# Side-chain swaps in a minibinder against YbdO

The target was YbdO, a putative HTH-type transcriptional regulator from Vibrionaceae, possibly represented here by a single domain.

Target sequence: MDINLDIQNILVIKRMYELRNVGLVAESLGKTSGAISKNLSKLKLQLDDPLFIQTKNGFEPTTFVETNIENFEQILSSIEAIKHQVFSPETYQGNIKIYANTLFWERFGSKLYFALSKQAPHANYSFVRWGSNVKNRLINGLRA

The site combined a strand with neighbouring helices and loops, and the starting design was a 64-residue minibinder.

Starting sequence: MTKEELLELVRQMRDKVEPDETGRLPEGSRYDPRYMGNIKLEIPIELLDAIIANLEAEIAAENQ

Computed backbone of the complex, before any changes:
Amino acid sequence: MDINLDIQNILVIKRMYELRNVGLVAESLGKTSGAISKNLSKLKLQLDDPLFIQTKNGFEPTTFVETNIENFEQILSSIEAIKHQVFSPETYQGNIKIYANTLFWERFGSKLYFALSKQAPHANYSFVRWGSNVKNRLINGLRA
Amino acid sequence: MTKEELLELVRQMRDKVEPDETGRLPEGSRYDPRYMGNIKLEIPIELLDAIIANLEAEIAAENQ
Repeated sequence: MDINLDIQNILVIKRMYELRNVGLVAESLGKTSGAISKNLSKLKLQLDDPLFIQTKNGFEPTTFVETNIENFEQILSSIEAIKHQVFSPETYQGNIKIYANTLFWERFGSKLYFALSKQAPHANYSFVRWGSNVKNRLINGLRA
Repeated sequence: MTKEELLELVRQMRDKVEPDETGRLPEGSRYDPRYMGNIKLEIPIELLDAIIANLEAEIAAENQ
């Protein structure tokens, strides 16, 4: 049996359950109401259920949503646990790029680097200065 | 730069990253230097969020 569930849209179900209003959900997630409605329509097809029904008092969850809200929350919690393990600042070894002009770099950029490097000490820091027409450089430490 | 100053800076950078219509944030999120003064930071959004959480916890511990 193929299951085509869009996990990234499950947060929309949780917010709709809490807020009962597409506009409020959109605001809470930093999206447009059109984007939320589109996500709900896709998820309705994937789950073969209306999910929420508009009434005089706003959107009400279906029995399917009421029965499964705890399952949806558990999925979201598991995803967050996985993401927390993958992006640990202490072990991150990928790239961080810092853009600053020369004057700002002299007064502030090195302080920013020192503060960031205490949080993510194993990252590869690249420094880009603009206004001087200097190409990107990969630098360990403070010098550009 | 203090932890409090770094936290405020990265929060401001975080608030200016908007998800697309599918709810995903752009990979390698970028800020226009004119919005953040003369600095821009290219960093994975998940890492930025983890750094914010660490700074918040460290600052709370220091205030006890």

Binder Lys40 and Glu42 formed backbone hydrogen bonds with target Tyr99 and Lys97, pairing the two strands. The binder's following loop and third helix lay against target Phe87, Pro89, Tyr92, Ile96 and Gln119. All structures and effects were computed, by predicting and rating each interface, and none was measured. Each variant was compared with the reference, the best design up to that point.

## Phenylalanine in place of Pro44

Pro44, in the loop after the binder's strand, rested against target Phe87 and Tyr92. Following the swap to phenylalanine, the binder was predicted to bind far less tightly. No reliable bound arrangement emerged. Perhaps the loop needed proline's rigidity, or the larger ring did not fit. The starting design remained the reference.

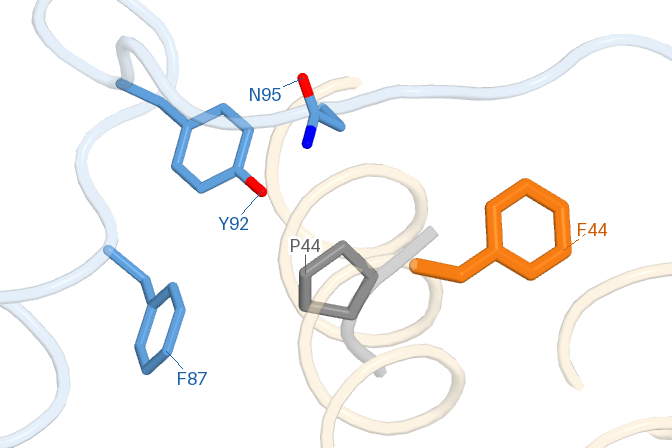
Phenylalanine (orange) in place of Pro44 (gray), overlaid on the earlier pose, with target Phe87, Tyr92 and Asn95 (blue). In every panel, a dashed line is a polar contact in that particular model; the text follows the consensus of the predictions, so the two can differ.

## Lysine in place of Leu55

Leu55, in the binder's third helix, leaned on target Gln119. The lysine variant showed a loss in predicted affinity and was dropped. Lysine only grazed Gln119, and nearby hydrogen bonds rearranged, with binder Asn54 switching from target Glu90 to Gln119. A flexible, charged chain probably covered this spot less well than leucine.

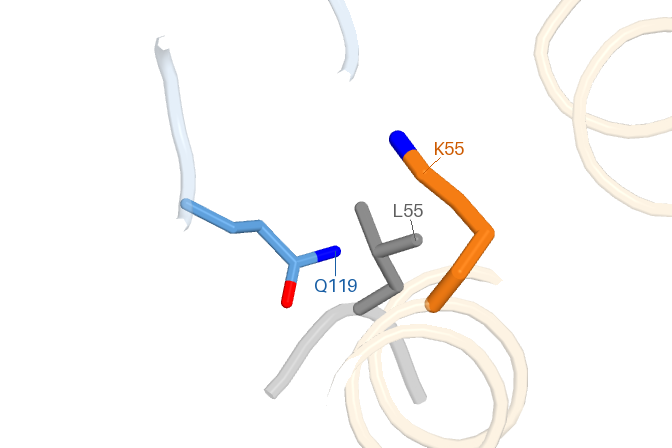
Lysine in place of Leu55, with target Gln119.

## Leucine in place of Glu42

Binder Glu42 lay against Lys97 and Tyr99 on the target strand and hydrogen-bonded to the latter. With leucine there, recognition was expected to continue essentially unaltered, and the reference stood. The pose shifted and the Tyr99 contacts disappeared, but the backbone bond to Lys97 survived, suggesting that strand pairing did not need the carboxylate.

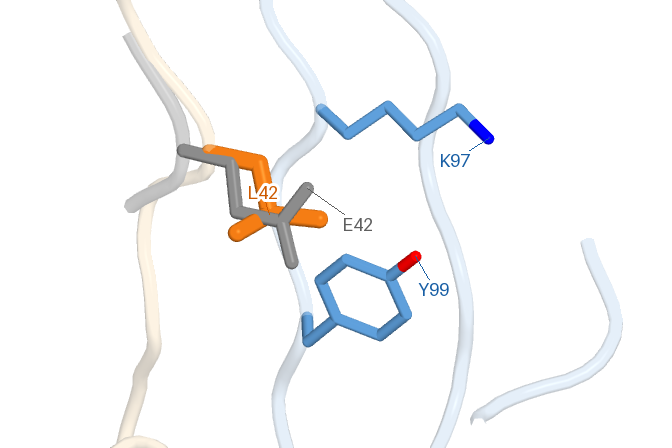
Leucine in place of Glu42, with target Lys97 and Tyr99.

## Leucine in place of Lys40

Lys40, on the binder's strand, touched target Tyr99 and Trp130. The binder with leucine roughly matched the reference in predicted affinity and was not kept. Both contacts and the backbone bond persisted in a shifted pose. Lysine's hydrocarbon stem had probably supplied the packing, which leucine could also provide.

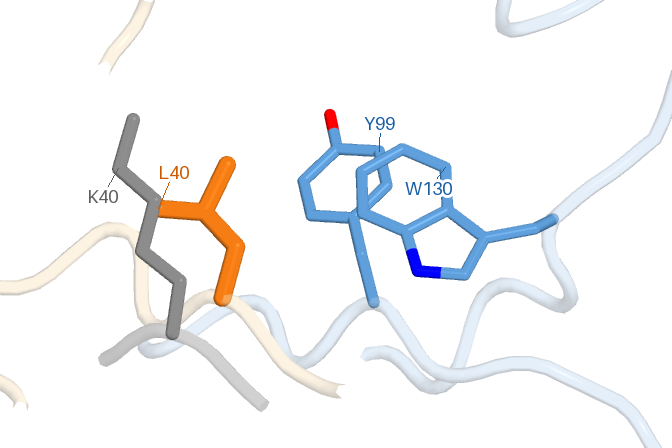
Leucine in place of Lys40, with target Tyr99 and Trp130.

## Lysine in place of Thr22

Thr22, in the binder's first helix, had no lasting contact with the target. Following the swap to lysine, the binder was predicted to bind about as tightly as the reference, which stayed. The pose moved, but lysine likewise found no stable partner.

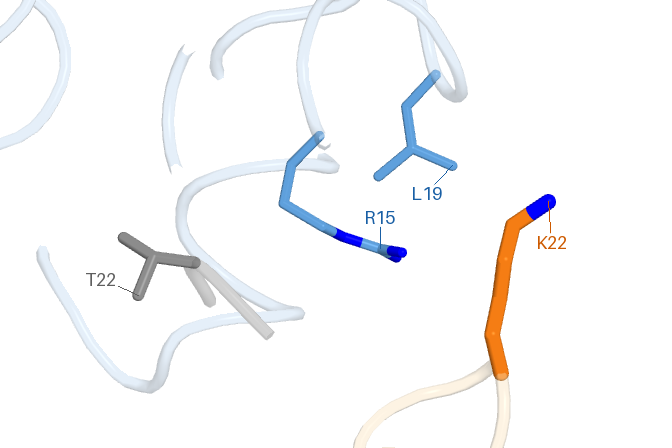
Lysine in place of Thr22, with target Arg15 and Leu19 and the old binder overlaid on the new pose.

## Leucine in place of Glu21

Glu21, in the same binder helix, only brushed target Lys38. The leucine variant showed no appreciable change in computed affinity and was set aside. In the shifted pose leucine made no consistent contact, so the lost charge had apparently contributed little.

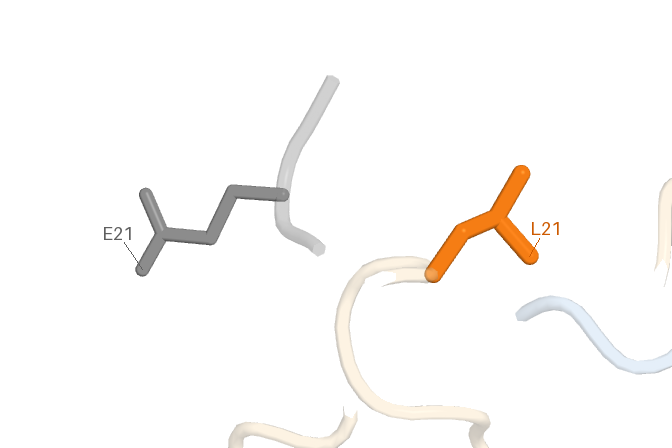
Leucine in place of Glu21, with the old binder overlaid on the new pose.

## Serine in place of Glu42

Binder Glu42 still contacted target Lys97 and Tyr99 across the paired strands. With serine substituted, recognition was expected to remain much the same, leaving the reference unchanged. The pose shifted, and serine lost Tyr99 while keeping its packing and backbone bond with Lys97. Even a small side chain seemed sufficient.

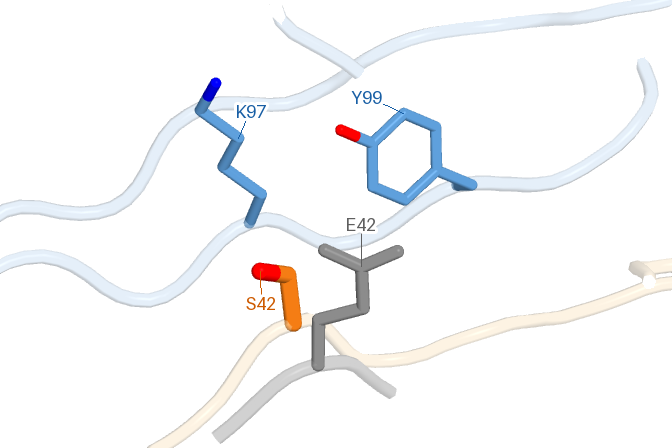
Serine in place of Glu42, with target Lys97 and Tyr99.

## Leucine in place of Pro19

Pro19, in the binder's first helix, had no regular partner on the target. The binder with leucine was predicted to outbind the reference and replaced it. Leucine had no regular partner either, but the pose shifted and binder Ile39 reached target Ala100. Proline lacks the amide hydrogen used in helical bonding, so its removal may have helped indirectly through the binder's fold.

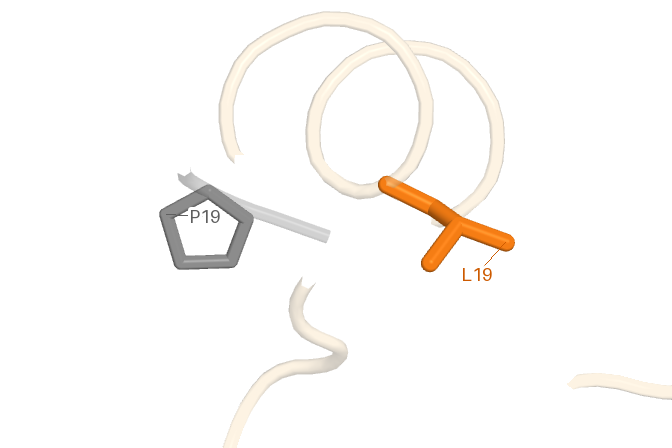
Leucine in place of Pro19, with the old binder overlaid on the new pose.

## Proline in place of Asn54

In the new reference, Asn54 of the binder's third helix skimmed target Pro89 and Gln119. Following the swap to proline, modelled binding was about as tight, and the swap was not retained. Proline grazed Gln119 in a shifted pose. Binder Leu9 gained target Phe104 while binder Ile39 lost target Ala100, among other changes that may have cancelled out.

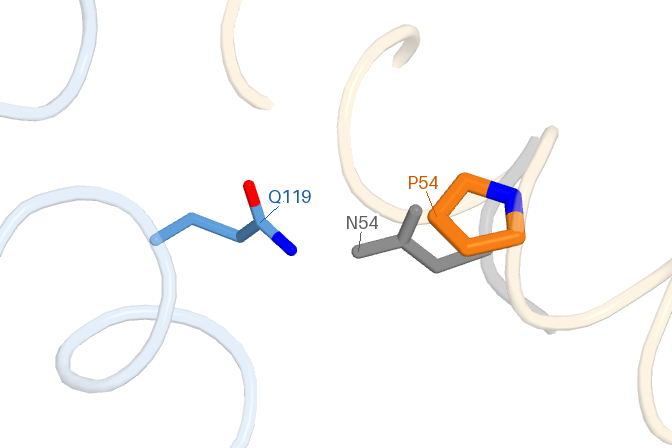
Proline in place of Asn54, with target Gln119 and the old binder overlaid on the new pose.

## Tyrosine in place of Glu42

Binder Glu42 lay against target Lys97 and Tyr99, with a backbone bond to Lys97. The tyrosine variant showed a loss in predicted affinity and was discarded. The pose shifted, yet those contacts all remained, so they did not explain the loss.

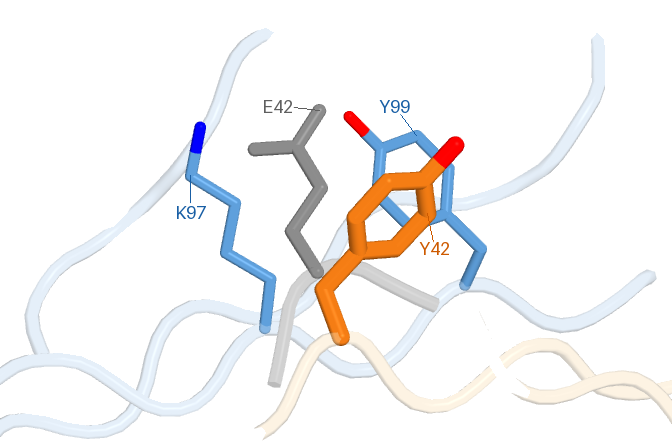
Tyrosine in place of Glu42, with target Lys97 and Tyr99.

## Methionine in place of Leu47

Leu47, in the binder's third helix, nestled among target Pro89, Tyr92 and Ile96. With methionine there, recognition was expected to deteriorate, so leucine stayed. Methionine kept the first two partners but exchanged Ile96 for target Phe87. Branched leucine probably filled this hydrophobic patch better than a more flexible, unbranched chain.

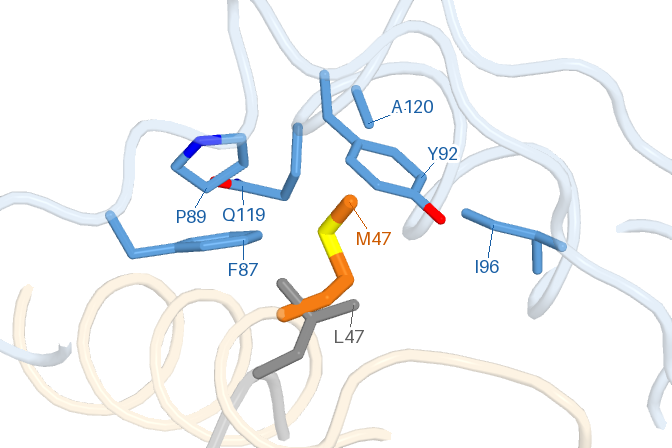
Methionine in place of Leu47, with target Phe87, Pro89, Tyr92, Ile96, Gln119 and Ala120.

## Threonine in place of Ile51

Ile51, a turn further along that binder helix, contacted target Pro89 and Gln119. The binder with threonine outbound the reference in the prediction and became the new reference, retaining its Leu19. Threonine settled against target Ala115 and Leu116. As the pose shifted, binder Met1 and Leu9 gained target Phe108 and Phe104, respectively, although some other contacts were lost. The smaller side chain may have let the binder seat more favorably.

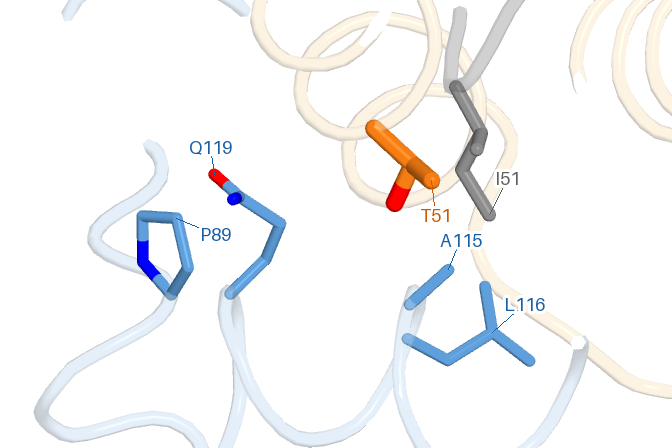
Threonine in place of Ile51, with target Pro89, Ala115, Leu116 and Gln119.

## Glutamine in place of Asn54

Binder Asn54 now rested on target Gln119. The glutamine variant showed essentially no change in predicted affinity and was not adopted. The longer amide only brushed target Lys118 and Gln119. Together with the proline result, this suggested a tolerant position.

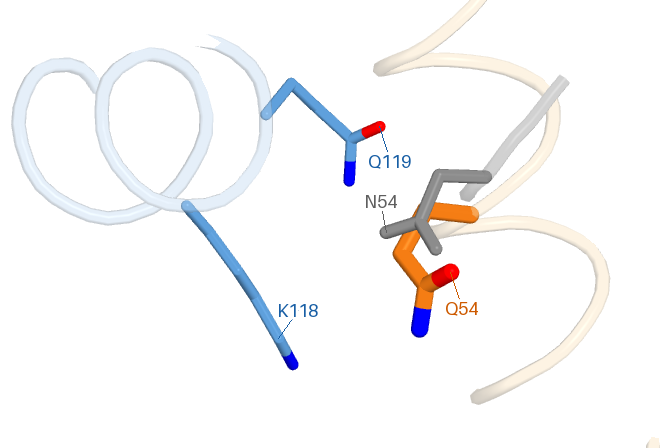
Glutamine in place of Asn54, with target Lys118 and Gln119.

## Leucine in place of Pro44

Pro44 in the binder's loop still met target Phe87 and Tyr92. Following the swap to leucine, the binder was predicted to bind far less tightly, and proline stayed. The variant could not be placed reliably on the target. Hydrophobicity alone apparently could not replace proline's compact ring and constrained backbone.

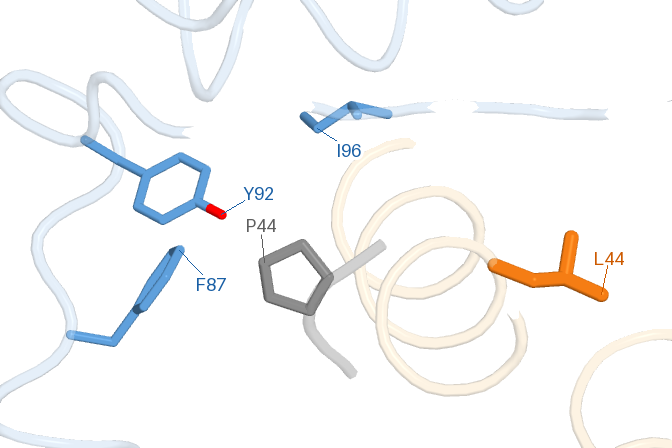
Leucine in place of Pro44, overlaid on the earlier pose, with target Phe87, Tyr92 and Ile96.

## Glycine in place of Asn38

Asn38, in the loop before the binder's strand, lightly touched target Tyr99, Ala100 and Trp130. With glycine there, recognition was expected to continue much as before, and the reference stood. The same glancing contacts remained, suggesting that the amide added little.

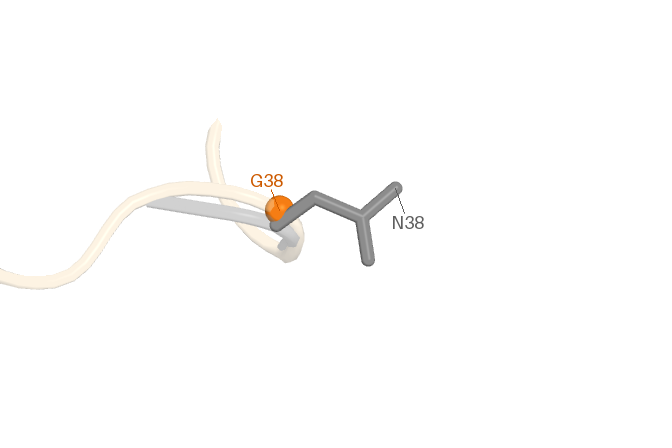
Glycine in place of binder Asn38.

## Phenylalanine in place of Pro44, alongside binder Leu19 and Thr51

This swap again replaced the binder proline facing target Phe87 and Tyr92, now in the updated reference. The binder with phenylalanine was predicted to underperform by a wide margin and was dropped. Its placement was again uncertain, so the two retained swaps had apparently not relieved the need for proline.

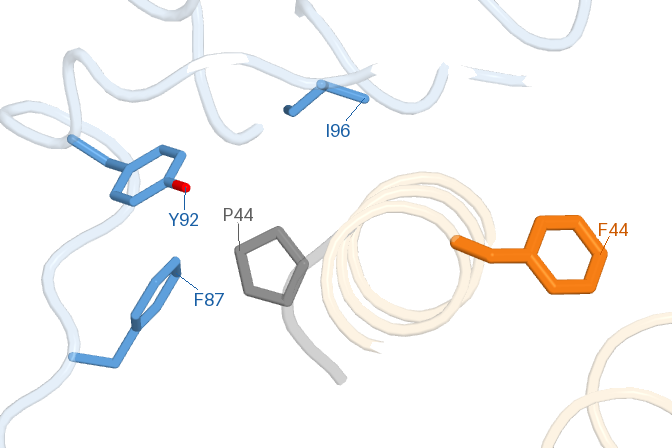
Phenylalanine in place of Pro44, overlaid on the earlier pose, with target Phe87, Tyr92 and Ile96.

## Asparagine in place of Glu58

Glu58, late in the binder's third helix, formed a salt bridge with target Lys118. Following the swap to asparagine, the binder was predicted to bind about as tightly, and glutamate stayed. Only a faint contact with Lys118 remained. The bridge was probably worth little, as is common where water competes for the charges.

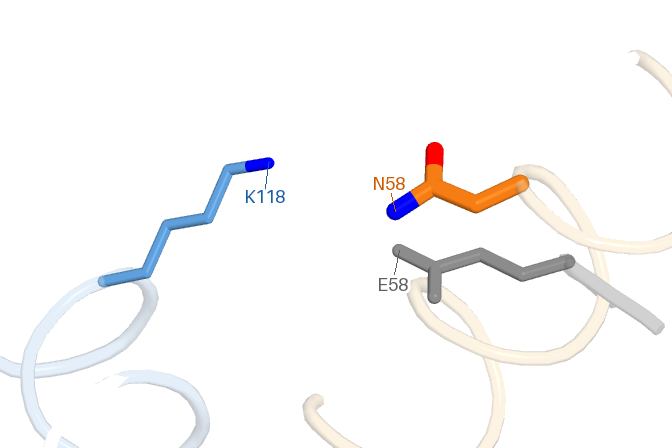
Asparagine in place of Glu58, with target Lys118.

## Leucine in place of Asp49

Asp49, in the same binder helix, lay against target His84. The binder with leucine roughly matched the reference in computed affinity and was not kept. Leucine made no lasting contact, while binder Glu46 no longer sat close to target Glu80. Relief of that repulsion may have offset the lost packing.

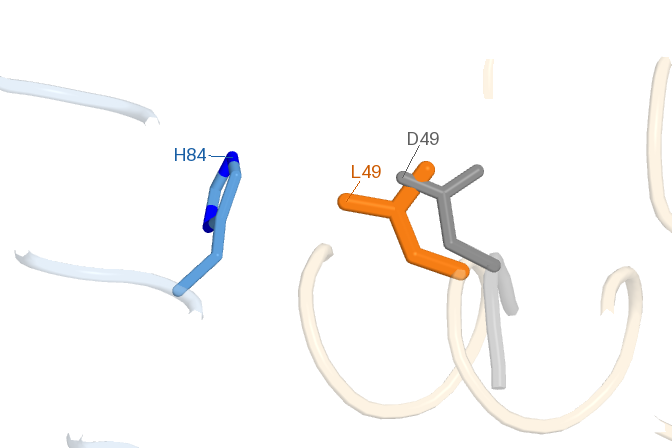
Leucine in place of Asp49, with target His84.

## The resulting design and what the target favored

The best design carried leucine in place of Pro19 and threonine in place of Ile51. Its interface was confidently modelled, and its predicted binding was far better than that of the starting design.

Final sequence: MTKEELLELVRQMRDKVELDETGRLPEGSRYDPRYMGNIKLEIPIELLDATIANLEAEIAAENQ

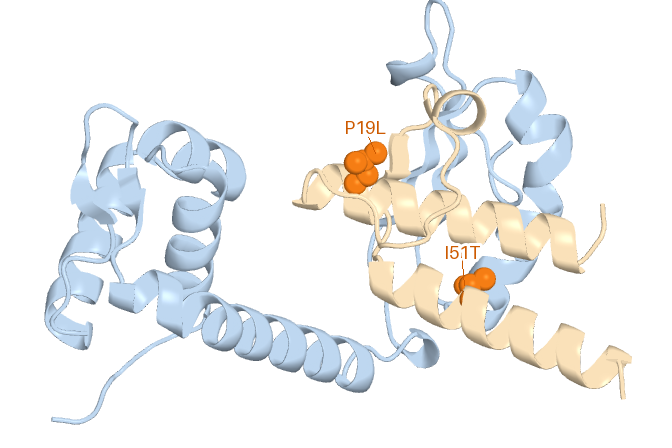
The final complex, with the target pale blue, the binder pale orange and the changed side chains as orange spheres.

The predictions favored strand pairing flanked by hydrophobic packing. Binder positions 40 and 42 bonded through their backbones to target Tyr99 and Lys97, while binder Ile39, Leu41 and Ile43 covered target Phe104, Ile98 and Ile96. Beside this strand, the preferred binder residues were proline at 44 against target Phe87 and Tyr92, branched leucine at 47 reaching target Ile96, and the smaller threonine at 51 against target Ala115 and Leu116. Away from the interface, helix-friendly leucine was favored at binder position 19.

The predictions argued against phenylalanine or leucine at binder position 44 above all, and also against methionine at 47, lysine at 55 and tyrosine at 42, where leucine and serine were tolerated. The swaps tried at binder positions 21, 22, 38, 40, 49, 54 and 58 made little predicted difference, even when a salt bridge was lost.